User: The target is 2-iminobutanoate/2-iminopropanoate deaminase from Ilumatobacter fluminis: MSRPPETDLPRLLGPYSPCAAGSGLLFLSGQVAKRPGSVAVVGSVAEQTTQCLDNLFAVLAHEGLGPRHLLKCNVYLVDMHDFSEMNTAYDTALHPWRPARTTVQVAALPQRAAVEIEAIASLDVD

The starting design is a 77-residue minibinder: MLARFLEAAERALRRGWARVAVRGFYVEFKRTRRGMRIEVVSAERGEYITSGYLTADPLELARFARDLFAEARRRLG

Where does it sit?

Model: It covers the target's helical stretch from F57 to E63, nearby P67 and R68, and the loop carrying H95, P96 and W97, mainly using side chains on its strands. Every structure and outcome here is computed, with nothing measured at the bench.

User: What does E28Q/R33F do?

Model: It underperforms the start by a wide margin in silico. Binder E28 only grazes target P67 and W97, while loop residue R33 lies against target H62 and pairs with E63. Phenylalanine cannot keep that salt bridge, but the candidate has no reliable pose, and either edit could be responsible.

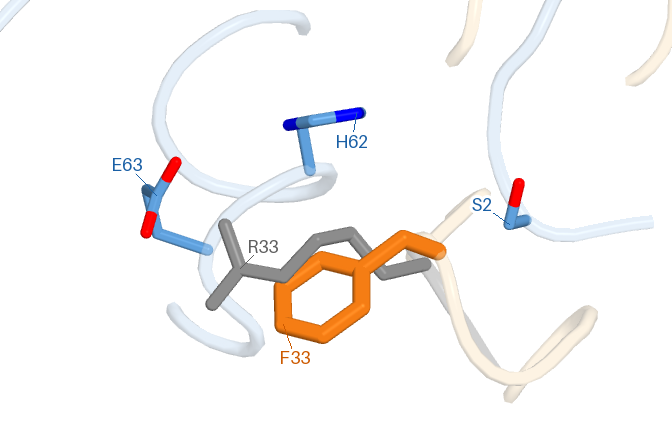
R33F is overlaid on the earlier pose near target S2, H62 and E63, with the old side chain gray, the new one orange and target residues blue. These views use one predicted model apiece and draw its polar contacts as dashes; the description keeps to bonds found in a majority of the models.

User: And T32Y/G46Y?

Model: Predicted affinity is much lower. Binder T32 skims target A61, H62 and G64, and G46 makes a backbone hydrogen bond to target W97. Large rings may crowd these strand positions, though the candidate's placement is too uncertain to tell.

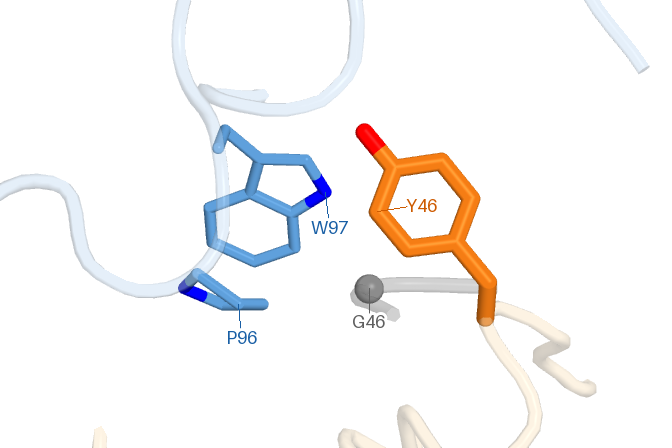
G46Y is overlaid on the earlier pose beside target P96 and W97.

User: How about G16L/A56Y?

Model: This outperforms the start in silico and becomes the incumbent. Binder loop residue G16 hardly reaches target A58 and A61, whereas leucine nestles against T7, L9, A58 and H62. Binder position 56 has no consistent contact before or after. Added nonpolar burial by leucine is a plausible cause, although the edits are not separated.

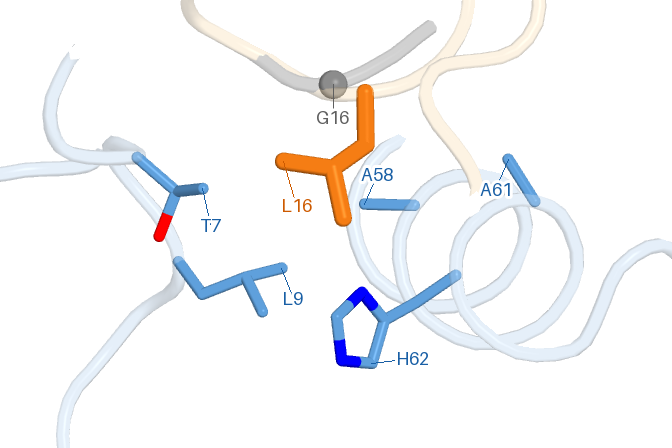
G16L is shown among target T7, L9, A58, A61 and H62.

User: What happens with R23E?

Model: Predicted affinity is essentially unchanged, so the incumbent stays. Neither side chain at this binder loop position steadily contacts the target, which probably explains why reversing the charge matters little.

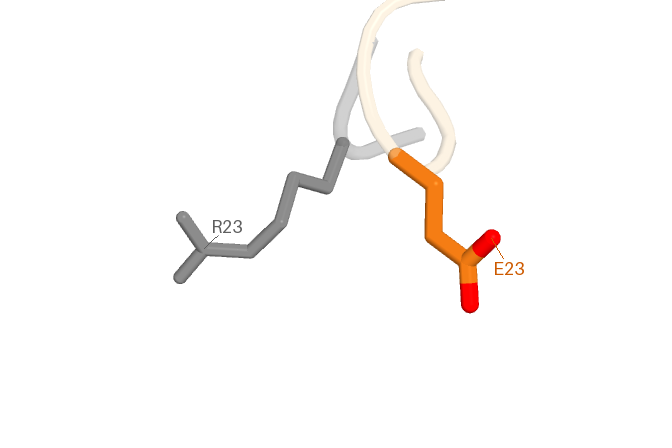
R23E is shown with no target residue close enough to draw.

User: And W17M?

Model: It underperforms heavily in silico, with no dependable pose. On the binder's first strand, W17 covers target F57, A61 and P67. Methionine is also nonpolar, but its thin, flexible chain probably cannot replace a broad ring on that patch.

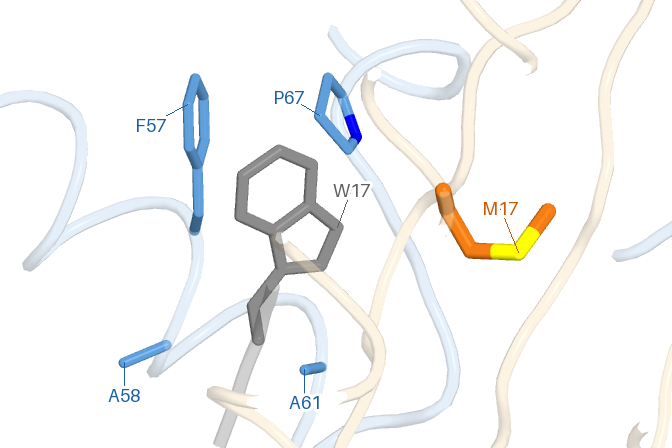
W17M is overlaid on the earlier pose near target F57, A58, A61 and P67.

User: What about W17L/Y26A?

Model: Predicted affinity is far lower, and the placement is uncertain. The binder gives up both the tryptophan over target F57, A61 and P67 and the tyrosine against P96. That fits a need for broad aromatic surfaces, without isolating the role of Y26.

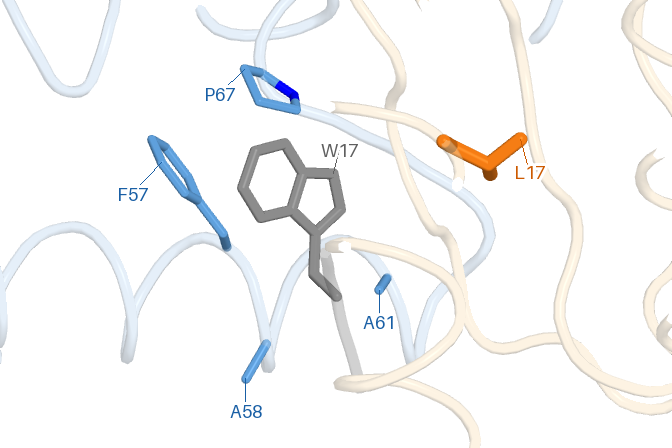
W17L is overlaid on the earlier pose beside target F57, A58, A61 and P67.

User: How does R33T/Y48P fare?

Model: It greatly underperforms the incumbent in silico. Threonine cannot reproduce binder R33's salt bridge to target E63, and proline removes the ring resting on target R68 while possibly distorting the binder's fourth strand. Without a trustworthy pose, both explanations remain open.

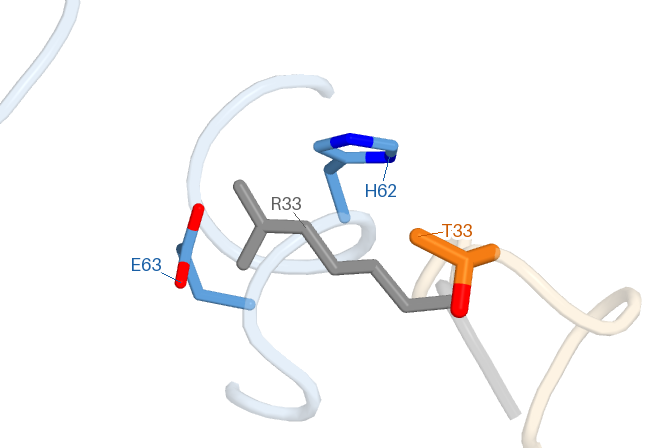
R33T is overlaid on the earlier pose near target H62 and E63.

User: And R45V?

Model: Predicted affinity is lower. Binder loop residue R45 brushes target P96 and W97, while valine makes no steady contact. Despite some gains elsewhere, binder R19 loses hydrogen bonds to the backbone of target T92 and H95, and binder Y26 leaves P96. The cost may therefore be indirect.

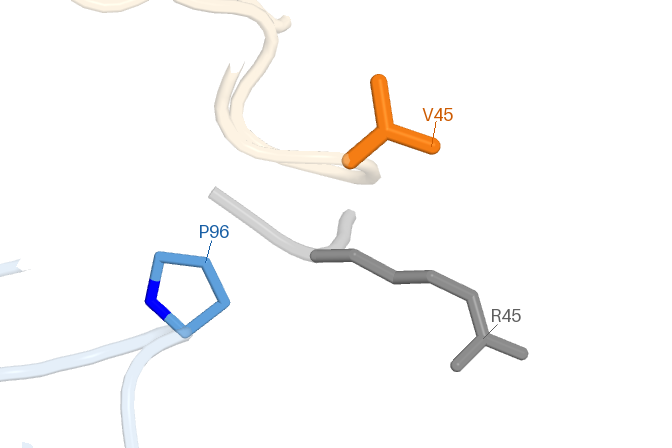
R45V is shown beside target P96.

User: What does K30M do?

Model: It outperforms in silico, joining G16L/A56Y in the incumbent. On the binder's second strand, lysine touches target A61 and L65 and hydrogen-bonds to the L65 backbone. Methionine keeps only A61, but an uncharged chain may suit that nonpolar surface better. Elsewhere, binder L13 meets target P5 and binder Y26 engages H95, while some contacts with target W97 disappear.

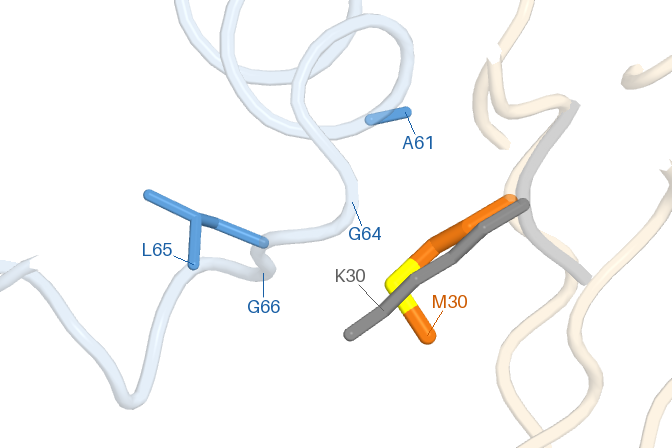
K30M is shown with target A61, G64, L65 and G66.

User: How about E39Y/Y56F?

Model: Predicted affinity is sharply lower, with no reliable pose. Binder E39, on the third strand, forms a salt bridge with target R68 that tyrosine cannot supply. Binder Y56 by now rests on target P4 and P5, and phenylalanine retains its ring, so the lost charge seems the likelier cause.

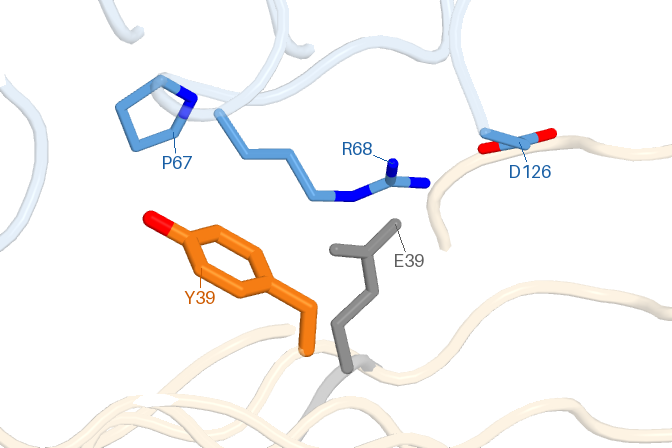
E39Y is shown with target P67, R68 and D126.

User: And L16V/Y48Q?

Model: This candidate underperforms badly in silico and cannot be placed with confidence. Valine has less reach than binder L16, which spans target T7, L9, A58 and H62. Glutamine removes the aromatic face against target R68. Either loss could matter.

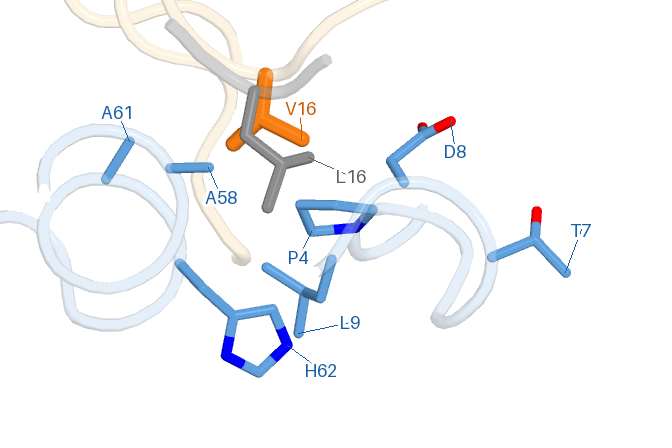
L16V is shown among target residues including T7, L9, A58 and H62.

User: What happens with R11K/E47M?

Model: Predicted affinity is much higher, and both edits enter the incumbent. On the binder's first helix, R11 scarcely meets target D54, whereas lysine forms a salt bridge with it. Binder E47 grazes target W97, and methionine has no steady contact. Binder E39 and Y48 also add contacts with target R68, and binder V41 reaches P96. The new charge pair may help, but neither edit can be credited alone.

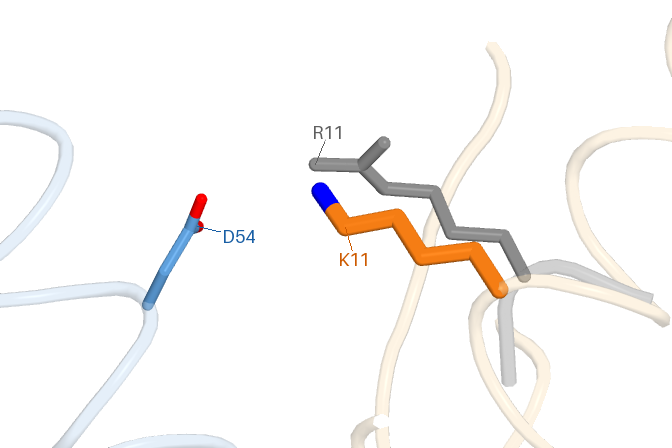
R11K is shown beside target D54.

User: What about L16A/A43F?

Model: It underperforms by a large margin in silico. Alanine at binder position 16 keeps target A58 but loses L9 and H62. Phenylalanine at loop position 43 turns a glancing contact with target H95 and P96 into packing, while binder V41 loses P96. The added ring apparently cannot offset the losses, or is itself unfavorable.

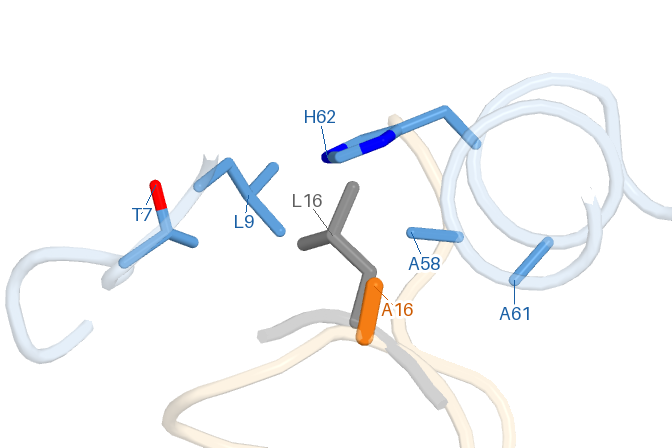
L16A is shown among target T7, L9, A58, A61 and H62.

User: How does E28H fare?

Model: Predicted affinity is lower. On the binder's second strand, histidine settles against target P67 and W97, which glutamate only skims. However, binder E39 loses its packing on target R68, binder Y48 its hydrogen bond to R68, and binder V41 its contact with P96. The local gain seems to unsettle its neighbors.

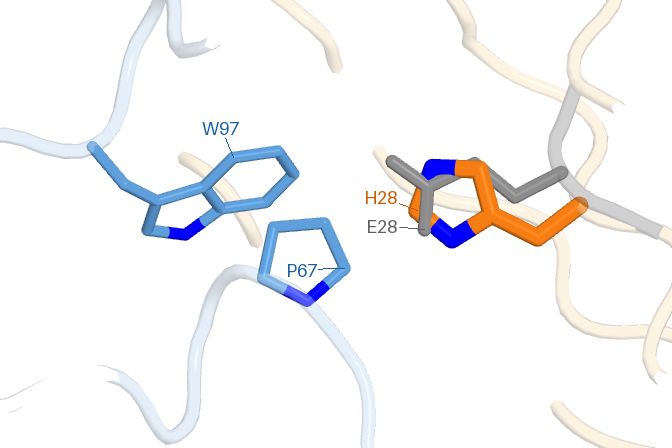
E28H is shown with target P67 and W97.

User: And E28K?

Model: It strongly underperforms in silico, with no dependable pose. Glutamate's faint contacts with target P67 and W97 do not explain this, though a positive charge may be unwelcome in the vicinity of target R68.

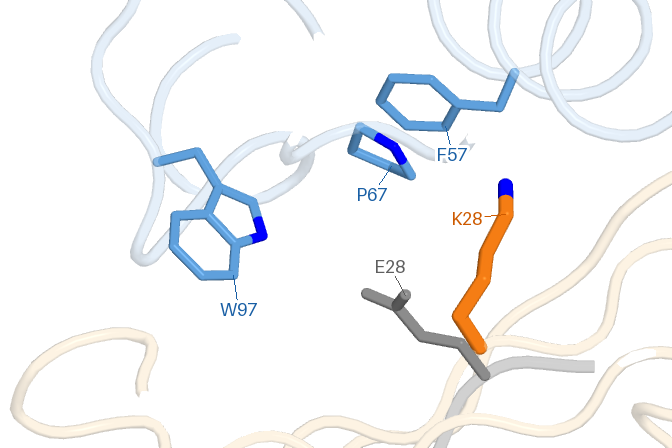
E28K is overlaid on the earlier pose near target F57, P67 and W97.

User: What about E28I?

Model: Predicted affinity is far lower. Isoleucine leans on target W97, but binder Y26 loses target H95 and binder V41 loses P96. Since histidine, lysine and isoleucine all underperform in silico, glutamate may contribute through its charge or by preserving the surrounding arrangement.

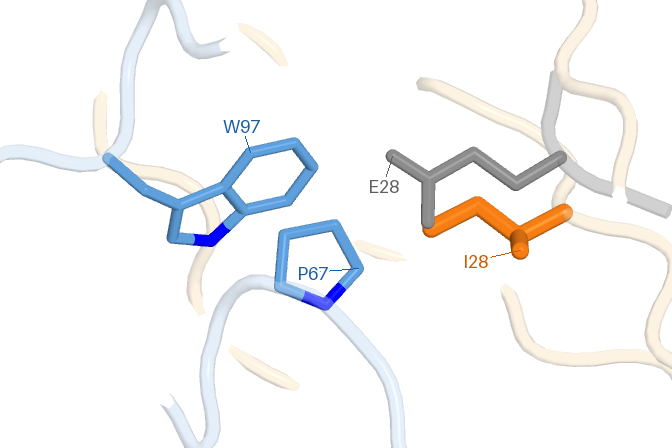
E28I is shown with target P67 and W97.

User: What does L13Y do?

Model: It underperforms in silico. Binder L13, on the first helix, rests against target P5, while tyrosine finds no stable contact. Binder R14 also loses its backbone hydrogen bond with target D8. The ring may fit poorly beside the target's N-terminal loop.

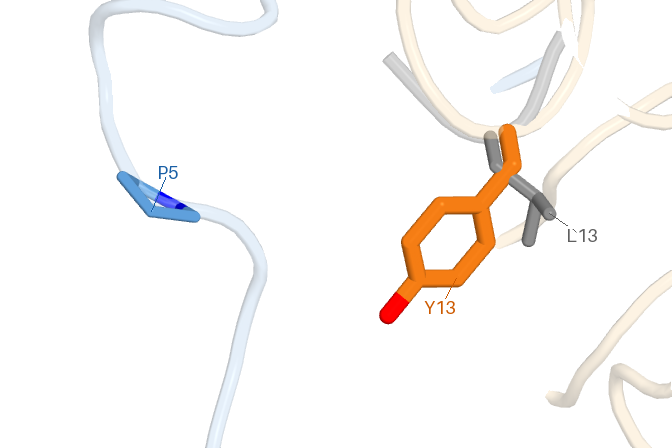
L13Y is shown beside target P5.

User: And L13M?

Model: Predicted affinity is about level, and leucine stays. Methionine preserves the contact with target P5, suggesting that either aliphatic chain serves here.

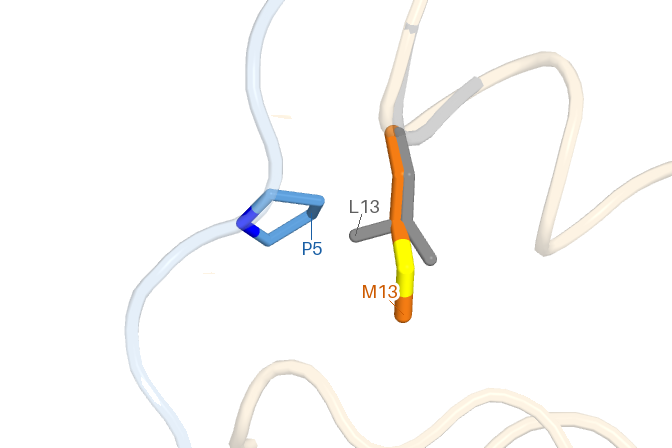
L13M is shown beside target P5.

User: How about R14Y/E39W?

Model: The candidate underperforms severely in silico and has no reliable placement. Binder R14 bonds to target D8 through backbone atoms, which tyrosine could in principle retain. Tryptophan cannot keep binder E39's salt bridge to target R68. That is the likelier problem, although E39 is never edited alone.

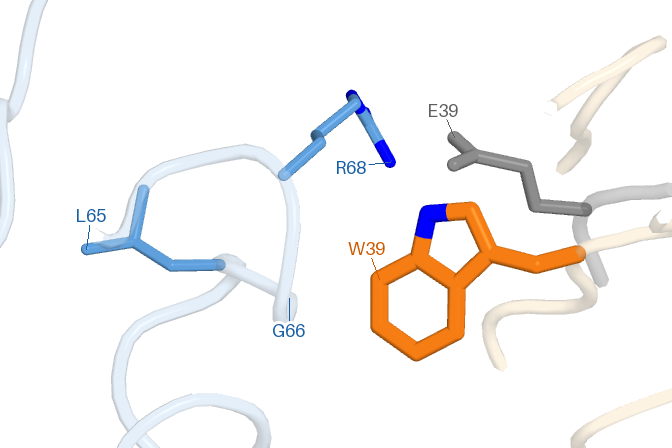
E39W is shown with target L65, G66 and R68.

User: Which design comes out best, and what does this target want?

Model: The best carries R11K/G16L/K30M/E47M/A56Y and far outperforms the start in silico, with a confidently predicted interface: MLARFLEAAEKALRRLWARVAVRGFYVEFMRTRRGMRIEVVSAERGMYITSGYLTYDPLELARFARDLFAEARRRLG

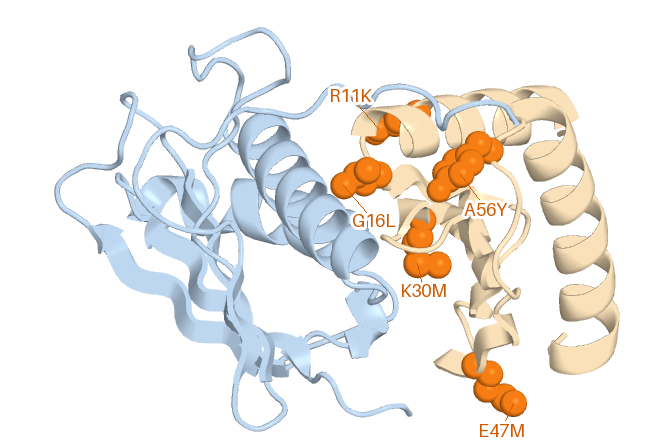
The whole final complex shows the target in pale blue and the binder in pale orange, with side chains that differ from the start as orange spheres.

The predictions favor a nonpolar center on the binder: a broad ring at W17 over target F57 and P67, leucine at 16 reaching target L9, A58 and H62, and methionine at 30 on target A61. Single edits support W17 and M30, while the case for L16 rests on paired edits.

Around that center, they favor complementary charges, with binder K11, R33 and E39 facing target D54, E63 and R68, respectively, and binder Y48 also holding R68. Binder R19, Y26 and V41 supply hydrogen bonds and packing along the target's H95 to W97 loop. Leucine or methionine at binder position 13 suits target P5, and glutamate is preferred at 28 despite its sparse contacts.

The predictions disfavor shrinking binder positions 16 or 17, placing tyrosine at 13 or valine at 45, and combinations that remove the charges at 33 or 39. They also caution against gaining one local contact at the expense of those around target R68, H95 and P96.